# Antibody Fv substitutions against a cold shock domain protein

The target was a cold shock domain-containing protein from Planctomycetota, possibly one domain of a longer chain. The binder was an antibody Fv directed at a patch of aromatic side chains on the target's strands, bordered by charged residues. All structures and effects on binding were computational judgments of a predicted interface, not measurements.

Target sequence: MSNQPVPGDRLNTEGAVKWFDSRKGFGFIVGPNGEDIFVHYSVIQGDGFKALDDGTQVKYEAEFTPKGWRATAVSLSGGATDSSPEVVVRPQHQRTPSR

Starting Fv: VH: EVKLVESGGGLVQPGGSLRLACATSGFDDDDNGMSWVRQPPGKALEWLGFIINIDGVVTTEYSASVKGRFTISRDNSQSSLYLQMNTLRAEDSATYYCARIDLKTKGTFDYWGQGTLVTVSA VL: DIVMTQSPSSLAVSAGEKVTMNCKSSQSLLKRSGAPRFLAWYQQKPGQSPKLLIYWLSTRYSGVPDRFTGSGSGTDFALTISSVQAEDLAVYYCKQNFDDDTFGGGTKLEIK

Computed backbone of the complex, before any changes:
Amino acid sequence: MSNQPVPGDRLNTEGAVKWFDSRKGFGFIVGPNGEDIFVHYSVIQGDGFKALDDGTQVKYEAEFTPKGWRATAVSLSGGATDSSPEVVVRPQHQRTPSR
Amino acid sequence: EVKLVESGGGLVQPGGSLRLACATSGFDDDDNGMSWVRQPPGKALEWLGFIINIDGVVTTEYSASVKGRFTISRDNSQSSLYLQMNTLRAEDSATYYCARIDLKTKGTFDYWGQGTLVTVSA
Amino acid sequence: DIVMTQSPSSLAVSAGEKVTMNCKSSQSLLKRSGAPRFLAWYQQKPGQSPKLLIYWLSTRYSGVPDRFTGSGSGTDFALTISSVQAEDLAVYYCKQNFDDDTFGGGTKLEIK
């Protein structure tokens, strides 16, 4: 049988966003072996969580926990997927999505 | 063995307040989401709001019909979800359900409680 | 706000018949580059709480029989039961979570 990850195992790599809900503030990255890597908006650099369409390439760090793989840091990969960010002025307290 | 049990429903006068509780068990207190949904007798389901707690960061959203009057909160030490309802109106009469938000399915409601009835009448 | 409209409001069929019920959204539920993840169906049997039936447009929740099929596109969605069983007596609700969460008005299925 294949080796299972153990708590404390880590990833530091690139992958594609499976999906991300910017309103609810969470989603998943597709891991190297097809795993679901859980992502909370708070570990995504800046306001990058609003640019995480399906398939967006990201650099991420993750740790395996009893609940599964969990991202600890996420950033957009280099500018091949995005030209320049638009100027966006955001108060710090508005990191969470709202209606 | 996920279990959700609502309580606190009853008869209340218009303009009054009521607090519903949802006892939760069978899943972790962290990294989950909960929602309240109501159903007036003989009518359709109506979503009211959610609360999502991930890494100690709490996010709430409310439907327009209850925003400003209802508040969703969570007490992880008691494994309880609450709905504080203020300024109640006759149209708030309904069975109130709590439901768990399945994080892997982008927010579908995979477990529901049995419901608790709220009747608002003069 | 996205309005979800279900039709018909009720229908009655004989056991073994195929039934299709419809759900229409007032706005497209497709992201430009995304998979169809914003539509779900719930079943509510008489006297019971709702239960999740279909999520992500067409994926059956655990334990749901394969006679239940979800389908659709952008604004037009359907739930099909290929061979209705007596136990399928229920009200069926579609729900979107593209923006907030909005249920349709429901379709009541009766078995003749």
């Amino acid at each position: 049988m294949s080796n299972q990850p153990v708590p404390g195992d880590r990833l530091n790599t690139e992958g594609a966003v499976k999906w991300f809900d910017s309103r609810k503030g969470f989603g998943f990255i597709v891991g190297p072996n097809g795993e679901d890597i859980f992502v909370h908006y708070s570990v995504i650099q800046g306001d990058g969580f609003k640019a995480l369409d399906d398939g967006t390439q990201v650099k991420y760090e993750a740790e395996f926990t009893p609940k599964g793989w969990r991202a600890t840091a996420v950033s957009l990969s280099g500018g091949a997927t995005d030209s320049s960010p638009e100027v966006v002025v955001r108060p710090q307290h508005q990191r969470t999505p709202s209606r | 063995e996920v279990k959700l049990v609502e309580s606190g429903g009853g008869l209340v006068q218009p303009g009054g307040s009521l607090r519903l509780a949802c006892a939760t068990s069978g899943f972790d207190d962290d990294d989950n989401g909960m929602s309240w949904v109501r159903q007036p007798p003989g009518k359709a389901l109506e979503w009211l709001g959610f609360i999502i707690n991930i890494d100690g960061v709490v996010t709430t959203e409310y439907s327009a019909s209850v925003k400003g009057r209802f508040t969703i909160s969570r007490d992880n030490s008691q494994s309880s979800l609450y709905l504080q309802m203020n300024t109640l109106r006759a149209e708030d009469s309904a069975t109130y359900y709590c439901a768990r938000i399945d994080l892997k399915t982008k927010g579908t409601f995979d477990y529901w409680g049995q419901g608790t009835l709220v009747t608002v009448s003069a | 706000d996205i309005v979800m409209t279900q039709s018909p409001s009720s229908l009655a069929v004989s056991a073994g018949e195929k039934v299709t019920m419809n759900c229409k959204s007032s706005q497209s539920l497709l992201k430009r580059s995304g998979a169809p993840r914003f539509l779900a169906w719930y079943q509510q049997k008489p006297g019971q709480s709702p239960k999740l039936l279909i999520y992500w447009l067409s994926t059956r929740y655990s334990g749901v029989p394969d006679r239940f099929t979800g389908s659709g596109s952008g604004t037009d969605f359907a739930l099909t039961i290929s061979s209705v069983q007596a136990e399928d007596l229920a009200v069926y609700y579609c729900k979107q979570n593209f923006d907030d969460d909005t249920f349709g008005g429901g379709t009541k299925l009766e078995i003749k």

Heavy- and light-chain residues carry the prefixes H: and L:, and unprefixed residues belong to the target. Numbering is sequential along each chain. Each round was compared with the incumbent, the best design up to that point.

In the starting model, CDR-H2 and CDR-H3 covered F26, with H:I54 also reaching F38 and H40, while H:K106, L:R37 and L:W56 lay against W19. Around this patch, binder aspartates paired with R23, K24, K67 and R70, and basic binder residues paired with D21 and D54.

## Round 1: H:F50L/H:D55E

The predicted effect of H:F50L/H:D55E was unfavorable for binding, and the starting design remained the incumbent. In CDR-H2, H:F50 had packed against K24, which the smaller leucine only grazed. H:E55 preserved the salt bridge to R70. The pose shifted, separating H:I52 from F26 and L:D101 from K24. Poorer packing around K24 was a plausible cause, although neither substitution was tested alone.

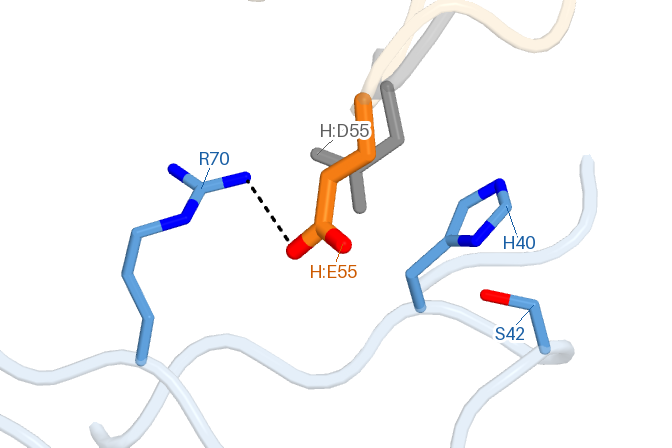
H:D55E near H40, S42 and R70, with the old side chain gray, the new one orange and target residues blue. These views use one predicted model apiece and draw its polar contacts as dashes; the text counts only contacts that most of the models share.

## Round 2: H:D31K

H:D31K was predicted to be severely detrimental to binding and was discarded. The CDR-H1 aspartate had formed salt bridges with K67 and R70, whereas the lysine variant could not be placed on the target with confidence. Reversing the charge probably turned attraction to this basic edge into repulsion.

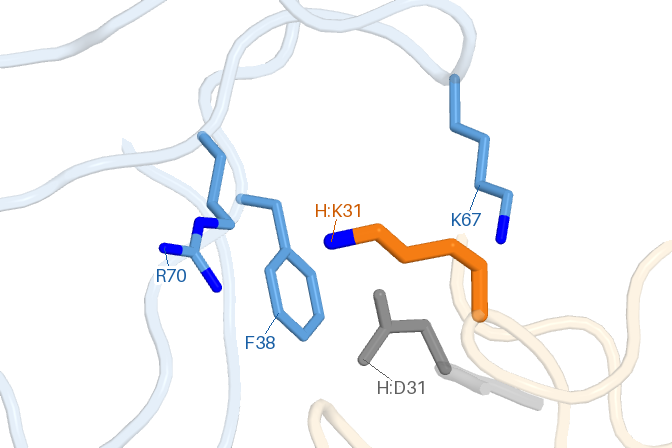
H:D31K with F38, K67 and R70.

## Round 3: H:V57I/H:K104R

The H:V57I/H:K104R variant looked like a better binder in the prediction and became the incumbent. In CDR-H2, H:I57 packed on H40 and Y41 as valine had, with an extra carbon to offer. In CDR-H3, H:K104 had only brushed W19 and F28, but arginine, whose flat guanidinium group suits aromatic rings, settled against F28. H:I52 lost its F26 contact. Either substitution, or both, could have supplied the gain.

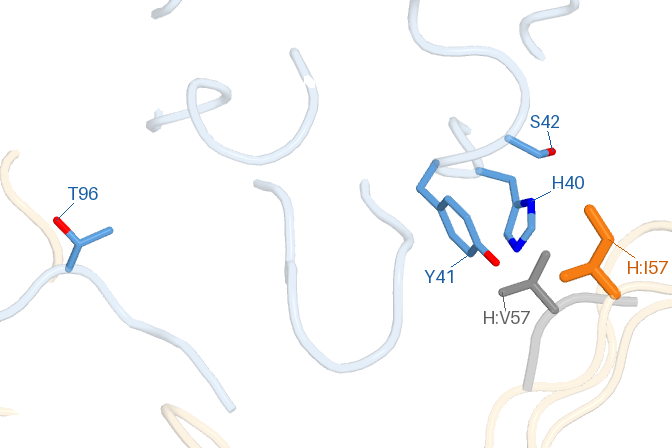
H:V57I with H40, Y41, S42 and T96.

## Round 4: L:R32N

L:R32N brought neither gain nor loss in predicted binding and was not retained. The CDR-L1 arginine had made marginal contact with D53, and asparagine was similarly distant from D54. Elsewhere, H:I52 regained F26. Despite the acidic neighbors, the positive charge at L:32 apparently contributed little.

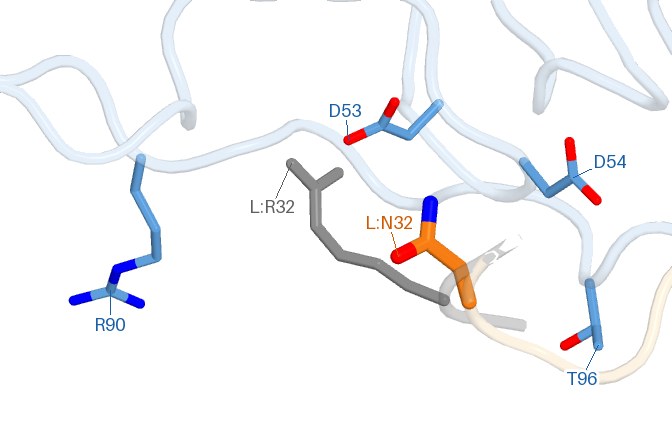
L:R32N with D53, D54, R90 and T96.

## Round 5: H:R104Y

With H:R104Y, the binder was predicted to underperform the incumbent, so arginine stayed. Tyrosine also packed on F28, but the pose moved. H:K106 lost its salt bridge to D21, while H:D30 gained a backbone hydrogen bond to K67. The rigid ring may have been harder to accommodate than a flexible basic chain, though the contacts did not establish that.

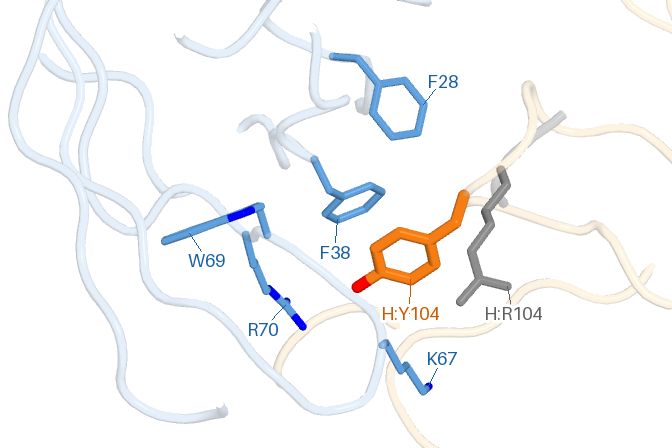
H:R104Y with F28, F38, K67, W69 and R70.

## Round 6: L:N97R/L:D100E

The computed effect of L:N97R/L:D100E, both in CDR-L3, was unfavorable, and the pair was dropped. L:N97 had scarcely reached D21. Arginine formed a salt bridge there but brought its positive charge close to K24, and H:K106 lost its own bridge to D21. L:E100 gave up the aspartate's faint contact with R23, against which H:E61 now packed. The arginine may simply have exchanged one ion pair for another while adding repulsion, but its effect was not isolated.

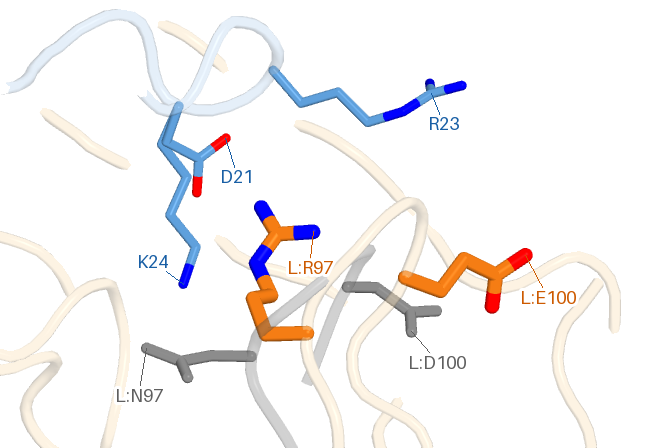
L:N97R/L:D100E with D21, R23 and K24.

## Round 7: H:I52P

H:I52P was predicted to be highly detrimental to binding and was rejected. Isoleucine had packed on K24, and the proline variant had no reliable pose. Proline offers less reach and restricts the backbone, so it may have both removed packing and distorted CDR-H2.

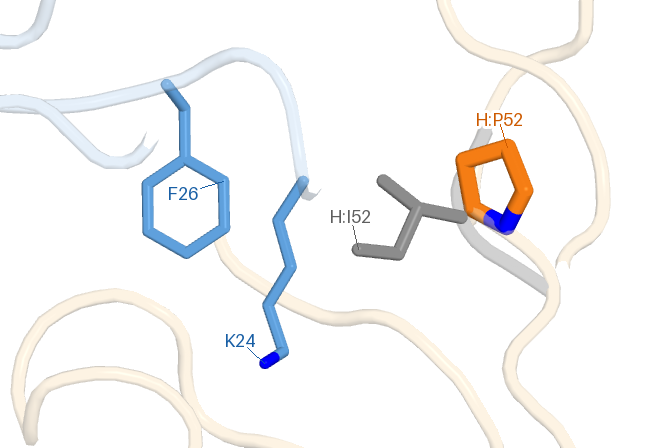
H:I52P laid onto the earlier design's pose, with K24 and F26.

## Round 8: H:I52E

The H:I52E variant looked like a far worse binder in the model, and isoleucine again stayed. Glutamate replaced packing on K24 with a salt bridge, but the pose shifted and L:D101 lost its bridge to the same lysine. The position seemed better served by hydrophobic contact with the lysine's carbon chain than by competition for its charge.

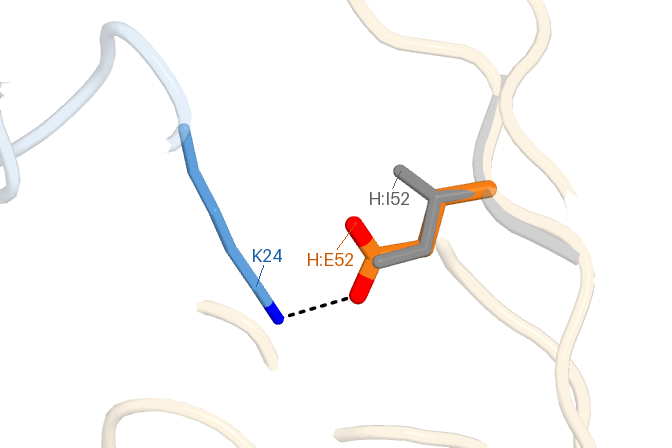
H:I52E with K24, the old binder laid onto the new pose.

## Round 9: H:I52Q/L:W56I

H:I52Q/L:W56I was dropped, with weaker predicted binding. Glutamine traded packing on K24 for a hydrogen bond to its backbone and packing on F26. In CDR-L2, isoleucine hardly reached W19, where tryptophan had packed. H:I57 also lost Y41 and H:K106 lost D21, although H:D30 gained a backbone hydrogen bond to K67. Both a polar residue at H:52 and the missing indole were plausible liabilities.

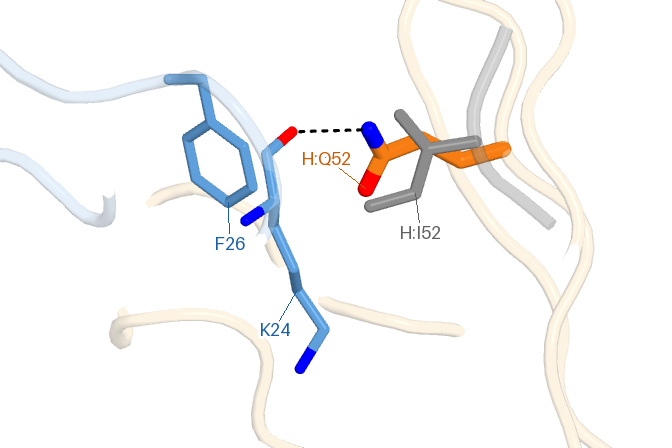
H:I52Q with K24 and F26.

## Round 10: L:R32Y

With L:R32Y, the binder was predicted to outperform the incumbent and replaced it. Where arginine had only skimmed D53, tyrosine packed on D54. L:D100 gained a salt bridge to R23, while H:R104 left F28 and L:D99 lost its backbone hydrogen bond to R23. Since arginine and asparagine had performed alike, the benefit probably came from the ring's broad contact surface rather than from removing a charge.

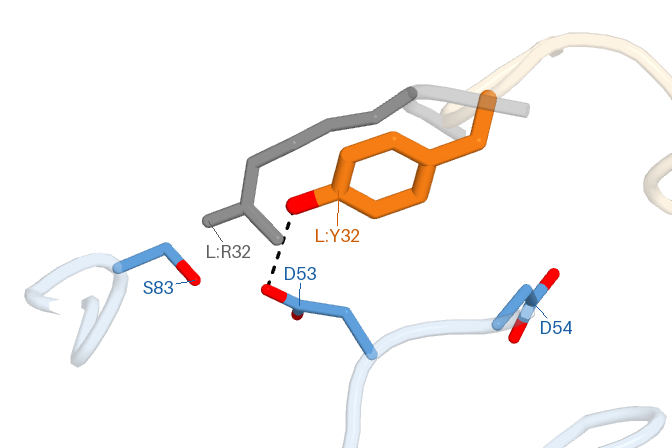
L:R32Y with D53, D54 and S83, the old binder laid onto the new pose.

## Round 11: L:D101E

The predicted effect of L:D101E was unfavorable, so aspartate was kept. In the incumbent, this CDR-L3 residue was only loosely in touch with K24, and the longer glutamate made a salt bridge. However, the pose shifted: H:R104 returned to F28, but L:F38 lost W19 and L:D100 lost its bridge to R23. The new ion pair seemed not to repay those losses.

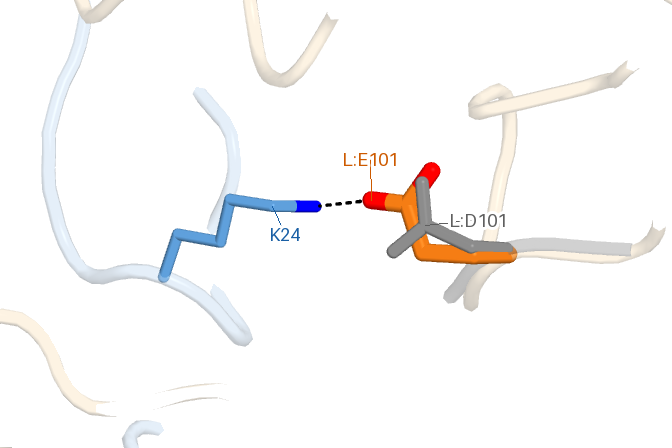
L:D101E with K24, the old binder laid onto the new pose.

## Round 12: H:L103V

H:L103V was predicted to be strongly detrimental and was not carried forward. Both side chains packed on F26 from CDR-H3. H:R104 regained F28, and H:D30 lost a salt bridge to K67. These changes did not explain so large a decline, though the shorter, beta-branched valine may have fitted the ring less well.

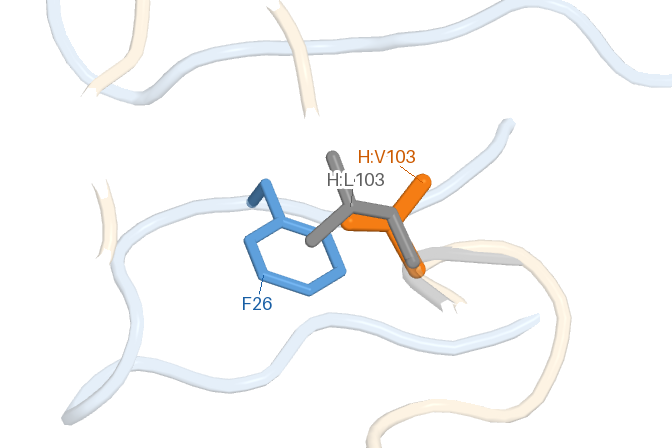
H:L103V with F26, the old binder laid onto the new pose.

## Round 13: H:I52R/H:V58E

The H:I52R/H:V58E variant looked like a much poorer binder in the prediction and was set aside. H:I52 had packed on K24 and F26, while H:V58 had no persistent target contact. No dependable pose emerged for the variant. A bulky positive residue beside K24 was the likelier problem, given earlier results at H:52, but the glutamate could not be excluded.

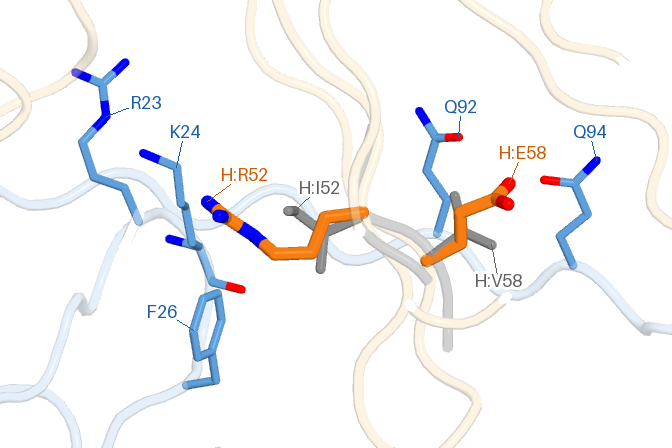
H:I52R/H:V58E laid onto the earlier design's pose, with R23, K24, F26, Q92 and Q94.

## Round 14: H:I52L/L:D100S

H:I52L/L:D100S was dropped because it was expected to bind less well. Leucine retained packing on K24 and F26, while serine replaced the aspartate's packing and salt bridge at R23 with a backbone hydrogen bond. In the shifted pose, L:D99 also lost its R23 bridge, L:Y32 left D54 and L:F38 left W19. L:R37 engaged W19 and D54 instead, and H:D30 gained a backbone hydrogen bond to K67. Either reduced charge pairing at R23 or leucine's different shape might have been responsible.

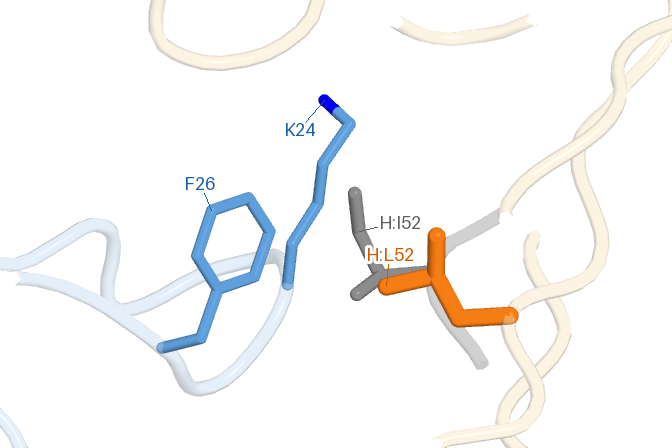
H:I52L with K24 and F26.

## Round 15: H:K106S

With H:K106S, the binder was predicted to outperform the incumbent, and the substitution was adopted. The CDR-H3 lysine had packed on W19 and D21. Serine kept those contacts, reached F26, hydrogen-bonded to D21 and made a backbone hydrogen bond with K24. As the pose shifted, H:I101 packed on K24, and L:R37 packed on W19 and paired with D54. The H:D30–K67 and L:D99–R23 bridges were lost, as was L:F38 packing on W19. A small polar side chain probably let the loop sit closer to the target.

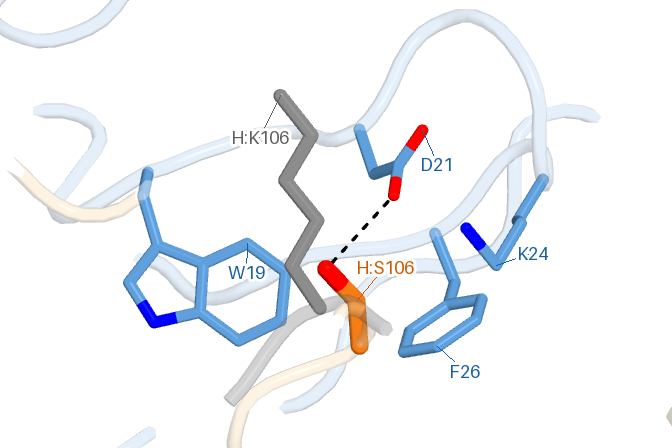
H:K106S with W19, D21, K24 and F26, the old binder laid onto the new pose.

## Round 16: H:S106T

The computed effect of H:S106T was highly unfavorable, and serine was retained. Threonine preserved the packing on W19, D21 and F26 and the hydrogen bond to D21, but lost the backbone hydrogen bond with K24. Its extra methyl group may have prevented the close approach that serine allowed.

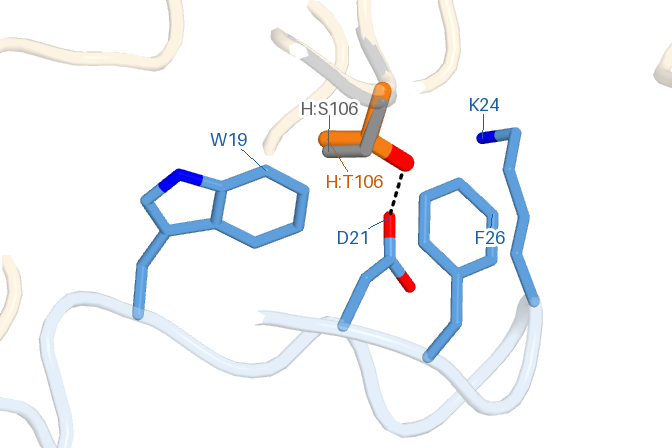
H:S106T with W19, D21, K24 and F26.

## The resulting design and what the target favors

The best design carried H:V57I/H:K104R/H:K106S/L:R32Y. It was predicted to bind far better than the starting Fv, with a confidently modelled interface.

Final Fv: VH: EVKLVESGGGLVQPGGSLRLACATSGFDDDDNGMSWVRQPPGKALEWLGFIINIDGIVTTEYSASVKGRFTISRDNSQSSLYLQMNTLRAEDSATYYCARIDLRTSGTFDYWGQGTLVTVSA VL: DIVMTQSPSSLAVSAGEKVTMNCKSSQSLLKYSGAPRFLAWYQQKPGQSPKLLIYWLSTRYSGVPDRFTGSGSGTDFALTISSVQAEDLAVYYCKQNFDDDTFGGGTKLEIK

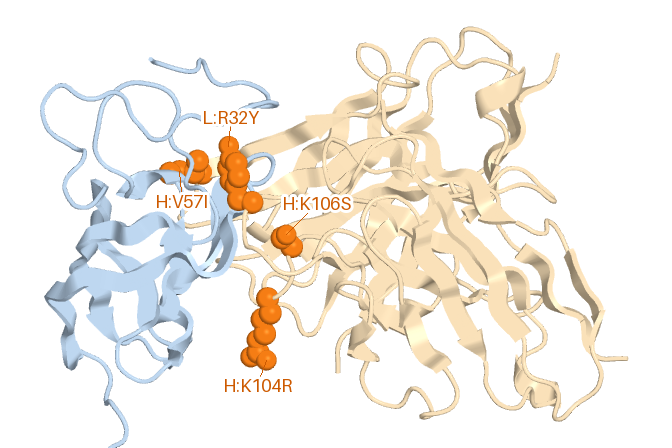
The final complex, with the target pale blue, the binder pale orange and side chains that differ from the start as orange spheres.

The predictions favored hydrophobic packing of a particular shape at the center: H:I52, H:I54 and H:L103 on F26, with H:F50, H:I52 and H:I101 along K24. H:I57 covered H40 and Y41, and L:W56 and L:R37 covered W19. They also favored a small hydroxyl side chain at H:106, bonding to D21, and tyrosine at L:32 against the D53–D54 loop. Arginine was preferred to tyrosine at H:104, although it was not among the final interface contacts.

At the rim, the models favored acidic partners: H:D28 and H:D31 for K67, H:D31 and H:D55 for R70, and H:E61 and L:D101 for R23, which also made backbone hydrogen bonds with CDR-L3. They argued against positive charge at H:31, proline or charge at H:52, and even conservative changes such as valine at H:103 or threonine at H:106. Salt bridges gained at D21 or K24 while existing contacts were displaced did not improve predicted binding.